Side-chain replacements in a minibinder against RidA

The target was the bacterial enamine deaminase RidA.

Target sequence: MANERQVARFGPFKDFIANAVRDGDTIYVSGQVGTDSEGNLAGEGDLAAQTRQAYANVAEVLGHFGATMDNVVDETWYVTDIGATMGNVGELFGIRAEAYGKNPEVAQTMIQVSGLVMPELLIEIKCVARISEAA

Starting minibinder sequence: QSVAAVLRDLANLMQSLLDDGDGDIVNGMMAIFRIMQEYRAKVESNGFDADERAELRKGFMARLIRFVEEYRAKRDDDDDDDDSRRRRRRRR

A model of the two together, with the target as the first chain:
């Protein structure tokens, strides 16, 4: 019983990277980007569209454990252009609030990186969630 | 280069890596990384417009997914054809 780790693996890269790992009551979601499972980009140069898609992907992965965005307690935004992100933060945080269905109660970090796995990607969102009988 | 020419170059790289591939996870990750680096280089060295970028990326992702599936299938074939070193069973 000590190692009841549950690993969600689906999609074409499942043998290389897990989509999420649940260890006890904690779900560690692999970083999600603005593409679907077929590689379709949610808008070239469109940070808002990619942000919306990345959150949809987080919610989908959480669904494999019966969890929702309400279970997220910590998120990190990895962006390729912090200046552009902060210049549109009102719209982007509106998209974020829509994804959570409320003003989110989550810890957050936003940081610029020099690049993501594909050059067209503008944002990657990393989430940690909790499934608790008390919540 | 045109989108079609870039996709051809990427497909040729992928086929070369498949021909040399062994289906191992670590070697597969290294091959994927090399393919991703080449994709980035092609995108950065060509002046594709937005429609061309979308076409290229869609074609690239379809080919990359096929590469991953075929690469992993080599591991299954190698296990089935393996001598008695770690022989377990046959497939199909």
């Amino acid at each position: 019983m000590a190692n009841e780790r549950q690993v969600a693996r689906f999609g074409p890269f499942k043998d290389f990277i897990a989509n999420a790992v649940r260890d006890g009551d904690t779900i560690y979601v692999s970083g999600q980007v603005g593409t679907d499972s077929e590689g379709n980009l949610a808008g070239e140069g469109d940070l808002a569209a990619q942000t919306r898609q990345a959150y949809a992907n987080v919610a989908e992965v959480l669904g494999h454990f019966g969890a929702t965005m309400d279970n997220v307690v910590d998120e990190t935004w990895y962006v390729t252009d912090i200046g552009a992100t902060m210049g549109n933060v009102g719209e982007l945080f509106g998209i974020r609030a829509e994804a959570y269905g409320k003003n989110p109660e989550v810890a957050q970090t936003m940081i610029q990186v020099s690049g993501l796995v594909m050059p067209e990607l503008l944002i990657e969102i990393k989430c940690v969630a909790r499934i608790s009988e008390a919540a | 280069q045109s989108v079609a020419a870039v996709l051809r170059d990427l497909a040729n790289l992928m086929q070369s890596l498949l021909d040399d591939g062994d289906g191992d996870i670590v070697n597969g990750m290294m091959a994927i990384f090399r393919i991703m680096q080449e994709y980035r280089a092609k995108v950065e060295s060509n002046g594709f417009d937005a429609d061309e970028r979308a076409e290229l990326r869609k074609g690239f992702m379809a080919r990359l997914i096929r590469f991953v599936e075929e690469y992993r299938a080599k591991r299954d074939d190698d296990d089935d054809d393996d001598d008695s070193r770690r022989r377990r069973r046959r497939r199909r």

Every structure described here, and every gain, loss or lack of change in binding, was computed rather than measured.

For the Y39N variant, predicted affinity fell relative to the starting design, which served as the first baseline. Y39, on binder helix 2, had rested against target residues M118, P119 and E120 and formed a hydrogen bond to E120. Asparagine only grazed P119. Although it can form hydrogen bonds, it was probably too short to reach the glutamate or cover the surface that the ring had covered. Tyrosine was kept.

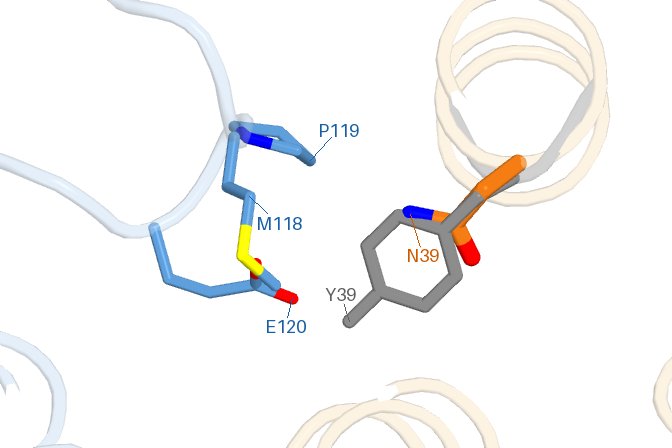
Y39N beside target M118, P119 and E120, with the old side chain in gray, the new one in orange and target residues in blue. Throughout, dashed lines are the polar contacts of just the one model drawn; some don't hold up in repeat predictions, and the text doesn't count them.

I32V/Y39M was expected to weaken binding greatly. The model could no longer place the binder reliably, so the new contacts were unknown. Both replacements lay on helix 2: one shortened a side chain that had touched target F16, and the other removed the tyrosine ring and its hydrogen bond to target E120. Either could have contributed, and neither was retained.

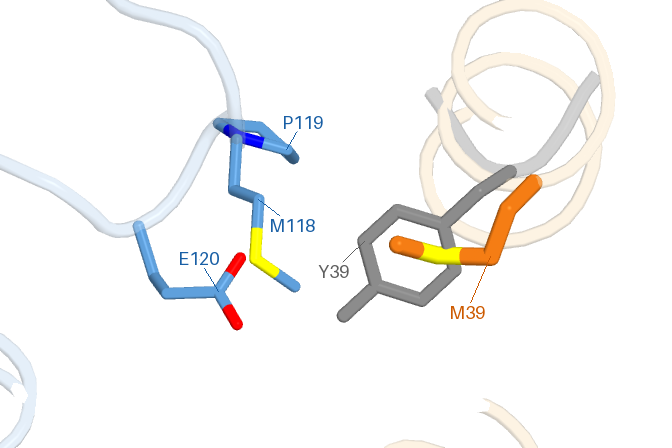
Y39M with target residues M118, P119 and E120.

The R40F/R72I variant was predicted to be a far weaker binder than the baseline. Binder R40 had hydrogen-bonded to the backbone of target L116 and leaned on P119, while R72, on helix 3, had lain against target D15 and F16 and formed a salt bridge with D15. Neither phenylalanine nor isoleucine can supply those polar interactions. No dependable complex emerged to show which loss mattered more, and the pair was discarded.

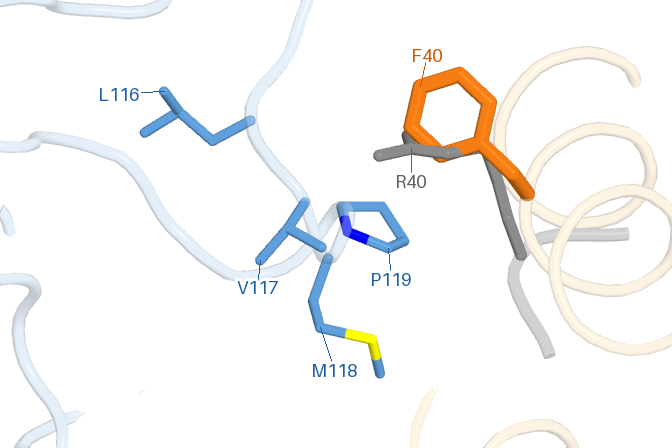
R40F beside the target stretch from L116 to P119.

The Y39R/R40L variant looked like a large step backward in the predictions. Its position on the target was uncertain. These neighbouring binder residues had together held the target loop from L116 to E120, and moving the arginine one place along the helix apparently could not make up for losing both original side chains. The baseline stood.

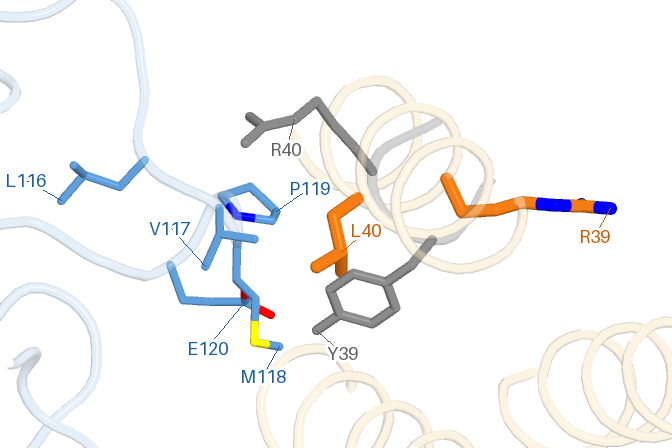
Y39R/R40L laid onto the earlier design's pose, with target residues L116 to E120.

Under A50K, computed affinity held steady. This helix 3 position made no lasting contact with the target as either alanine or lysine, so the added charge presumably had no partner there. The replacement was not carried forward.

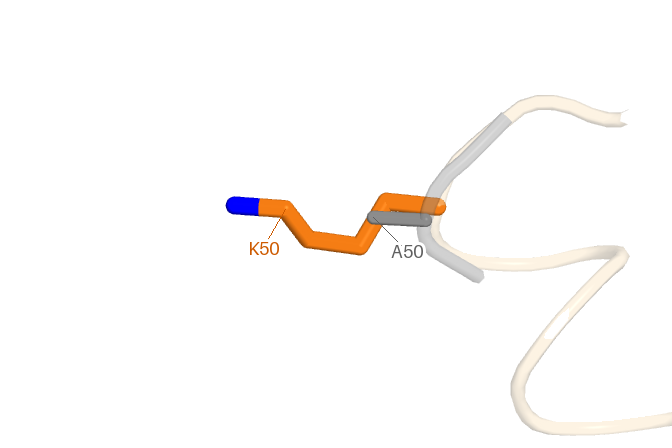
A50K on the binder, with no target residue near enough to be drawn.

As a variant of the baseline, K58G was modelled as about equally effective at binding. Neither residue at this helix 3 position engaged the target consistently. Glycine tends to destabilize helices, but any such cost did not show in the outcome. Lysine stayed.

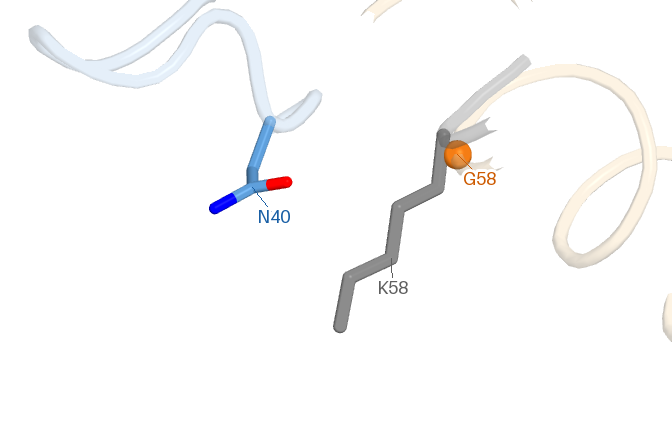
K58G with target residue N40.

For the G28W/I32L variant, predicted affinity dropped below that of the baseline. On helix 2, tryptophan settled against target F16, which glycine had scarcely reached, and leucine preserved the contact of position 32 with the same ring. Elsewhere, binder I25 and R72 stopped packing against target D15, although R72 gained a hydrogen bond to the backbone of target P12. Extra bulk around F16 may have shifted the fit, but the two replacements were not separated. Both were dropped.

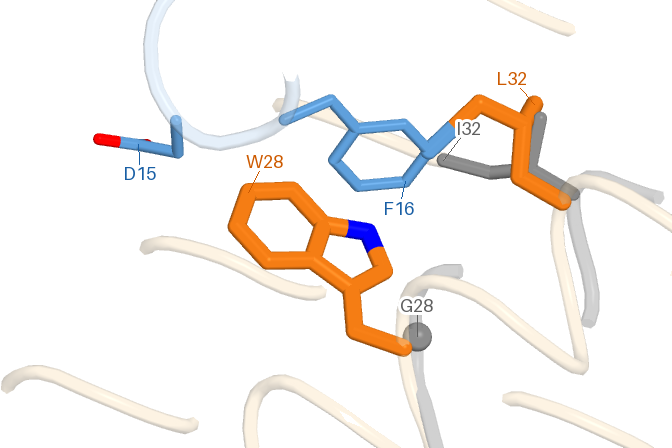
G28W/I32L with target residues D15 and F16.

I25T/V68A was expected to leave binding roughly as it was. On helix 2, threonine kept the contact with target F16 but gave up the one with D15. On helix 3, alanine still met target F13 and F16, as valine had, and binder Y71 came to rest on F16. Small losses and gains may have cancelled, and the baseline was unchanged.

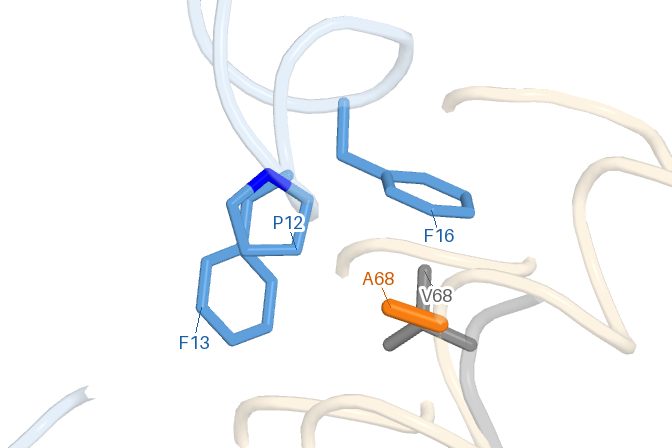
V68A with target residues P12, F13 and F16.

The M36L/R72A variant was a stronger predicted binder than the baseline. Leucine on helix 2 only brushed target V117 and M118, where methionine had packed, and alanine stayed against target D15 without the arginine's salt bridge or its F16 contact. Meanwhile binder V68 reached target P12 and binder Y71 reached target F16, while binder R57 left target M118. Shorter side chains may have let the helices settle more favorably, though neither replacement could be credited alone. This variant became the baseline.

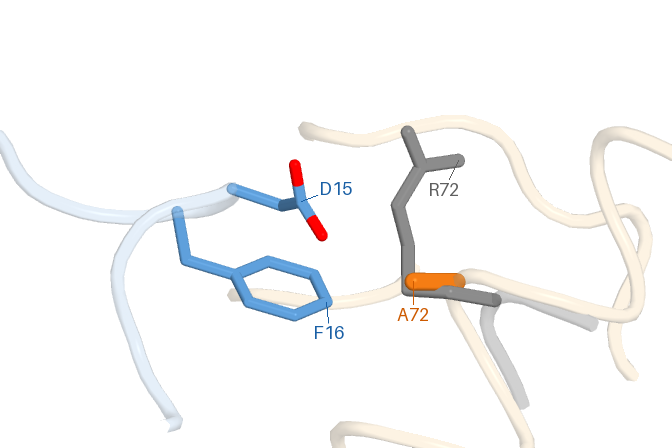
R72A with target residues D15 and F16.

The R40M variant looked like a major setback for modelled binding. No trustworthy arrangement of the complex was found. Methionine is long and flexible enough that it might have replaced the packing against target P119, but its side chain cannot donate a hydrogen bond to the backbone of target L116. Since the variants containing F40 and L40 had also fared very badly, that polar anchor seemed important. Arginine was retained.

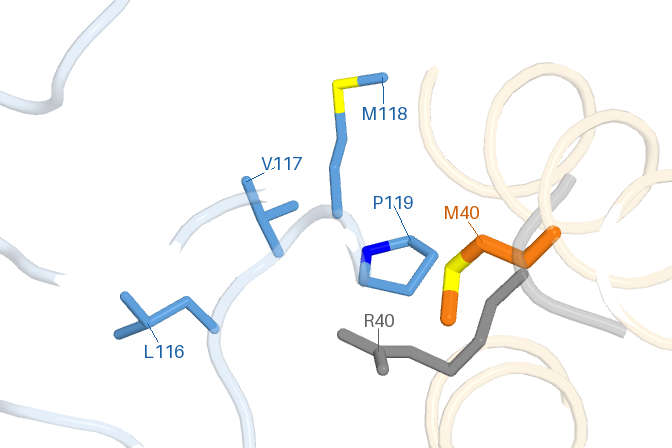
R40M with target residues L116, V117, M118 and P119.

Under I25V, predicted affinity stayed about the same. Isoleucine had sat against target D15 and F16, whereas valine, one carbon smaller, only skimmed them. Close packing from this binder position therefore seemed to contribute little. The baseline kept I25.

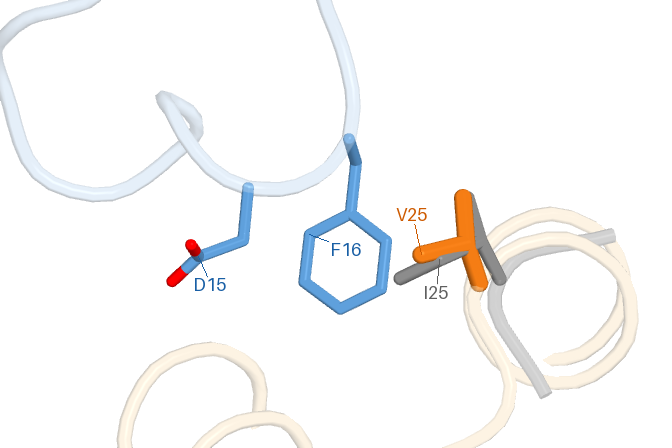
I25V with target residues D15 and F16.

As a variant of the baseline, V68A was computed to be a stronger binder. Alanine gave up the contact with target P12 but kept F13 and F16, and binder I65 gained a contact with target F13. A smaller side chain plausibly let helix 3 fit more comfortably against the two rings. The same replacement had been neutral alongside I25T in the starting design, so either threonine had masked the benefit or the benefit depended on M36L/R72A. V68A was carried forward.

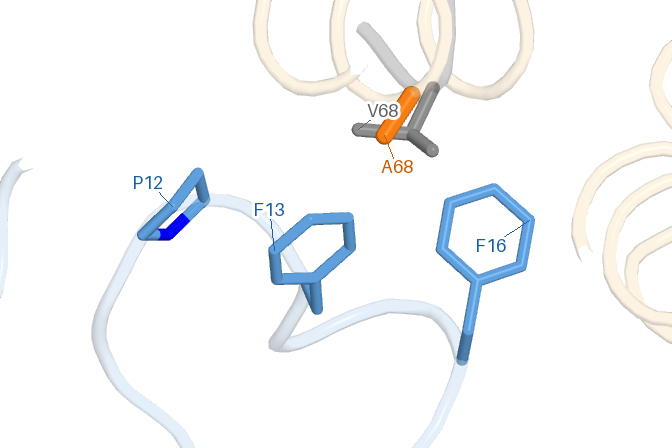
V68A beside target P12, F13 and F16.

For the R75M variant, modelled affinity stayed level with the new baseline. Arginine at this helix 3 position had made no persistent contact, while methionine lay against target D15 and F16. However, binder I25 lost target D15 and binder A72 lost target F16, suggesting that packing had merely been redistributed. The replacement was not adopted.

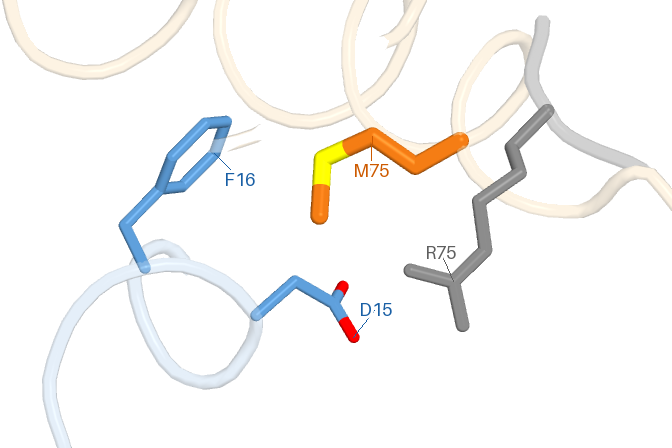
R75M with target residues D15 and F16.

A72S was expected to make little difference to binding. Alanine had touched target D15 and F16. Serine touched D15 and hydrogen-bonded to it, but both this position and binder A68 lost contact with target F16. A hydrogen bond that competes with water often yields little, and the lost packing may have offset any gain. Alanine remained.

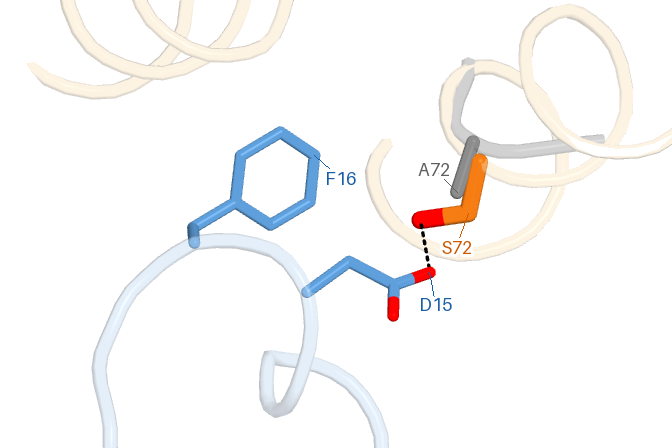
A72S with target residues D15 and F16.

The N27S/R57Q variant was predicted to bind more strongly than the baseline. Position 27, on helix 2, had no stable target contact before or after. On helix 3, R57 had lain against target L41 and E120 and, in this baseline, formed a salt bridge with target E44. Glutamine kept the packing and exchanged the bridge for hydrogen bonds to the backbone of target G39 and L41, while binder A72 lost target F16. An amide both donates and accepts hydrogen bonds, which suits exposed loop backbone and made R57Q the likelier contributor, though it was not tested alone. Both replacements entered the baseline.

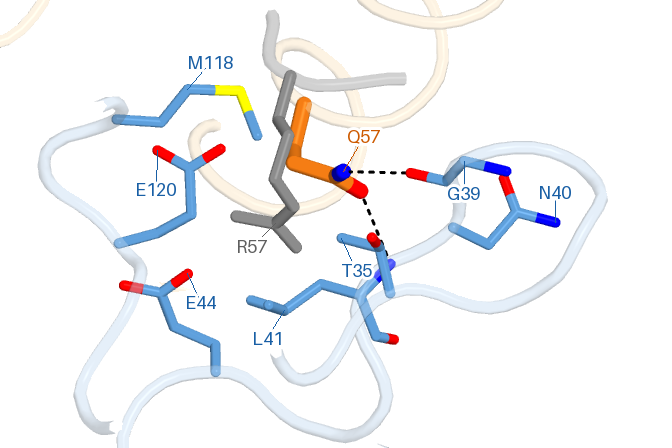
R57Q among target residues including G39, L41, E44 and E120.

The Y39L/L64M variant looked like a long step backward in predicted binding. Methionine on helix 3 met target F13 just as L64 had. Leucine at binder position 39, however, kept only target P119, losing M118 and E120 along with the hydrogen bond. Given the other variants at that position, the missing tyrosine was the more probable cause. Neither replacement was kept.

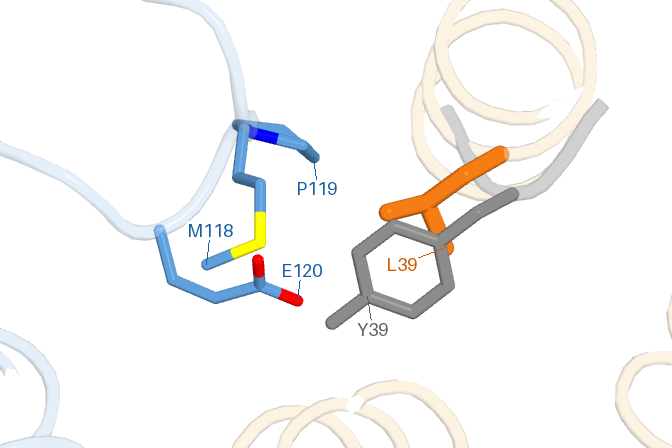
Y39L with target residues M118, P119 and E120.

Under I65F, computed affinity was essentially unchanged. The ring on helix 3 retained the contacts with target P12, F13 and E38 and added G39. Binder I32 also reached target F13, binder A72 regained target F16, and binder R75 formed a salt bridge with target D15. The contacts did not explain why no benefit followed, and isoleucine stayed.

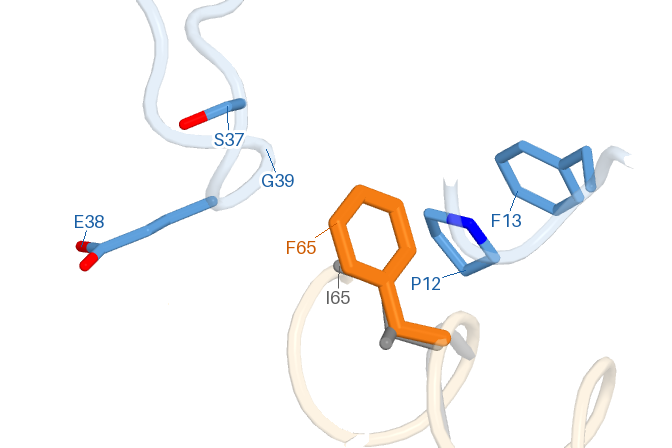
I65F with target residues P12, F13, S37, E38 and G39.

As a variant of the baseline, A11S/Q57R was a weaker predicted binder. Position 11, on helix 1, made no regular contact with the target in either form. The restored arginine formed salt bridges with target E44 and E120 and reached M118, but lacked the backbone hydrogen bonds to target G39 and L41. Binder R53 lost its own bridge to target E120 and binder L36 lost target M118, while binder R75 gained a bridge to target D15. Arginine may thus have competed with its neighbours for partners. This again pointed to glutamine at position 57, although an effect of A11S could not be excluded, and the variant was set aside.

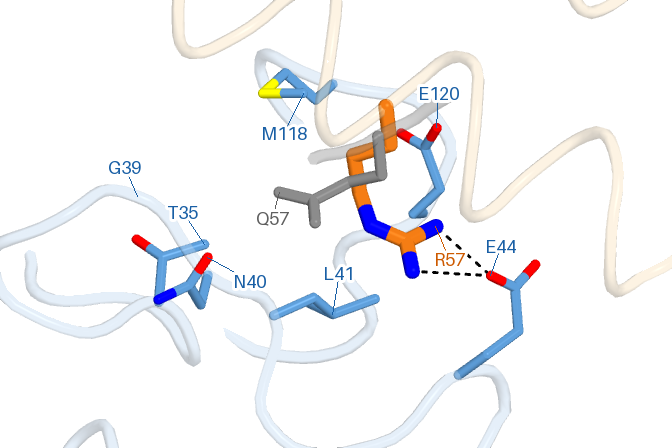
Q57R among target residues including G39, L41, E44, M118 and E120.

The best design overall carried N27S/M36L/R57Q/V68A/R72A. It was predicted to bind far better than the starting design, and its interface was modelled with confidence.

Final sequence: QSVAAVLRDLANLMQSLLDDGDGDIVSGMMAIFRILQEYRAKVESNGFDADERAELQKGFMARLIRFAEEYAAKRDDDDDDDDSRRRRRRRR

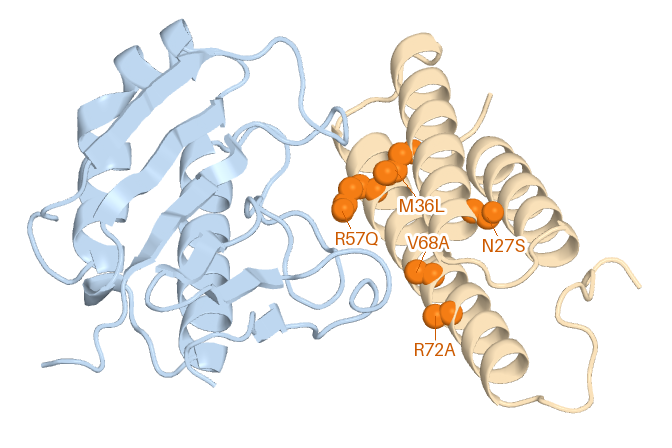
The whole final complex, with the target in pale blue, the binder in pale orange and the side chains that differ from the start as orange spheres.

The predictions favored a binder that laid helices 2 and 3 across the target's loops, anchored by Y39 and R40. Position 39 called for a ring that could cover target M118 and P119 and hydrogen-bond to E120, and position 40 for a long donor reaching the backbone of target L116. At position 57, a neutral amide bonded to the backbone of target G39 and L41 appeared preferable to arginine. Around these lay a hydrophobic surface, not all of it tested: binder L36, F60 and M61 on target M118, binder M61, L64 and I65 on target F13, and binder I25, M29, I32 and Y71 on target F16.

Near those two target rings, the predictions favored small side chains, with alanine at binder position 68 and, as part of M36L/R72A, at 72. They argued against replacing Y39 or R40 and, less certainly, against crowding target F16 from helix 2. Extra contacts or salt bridges were not in themselves enough to raise predicted affinity.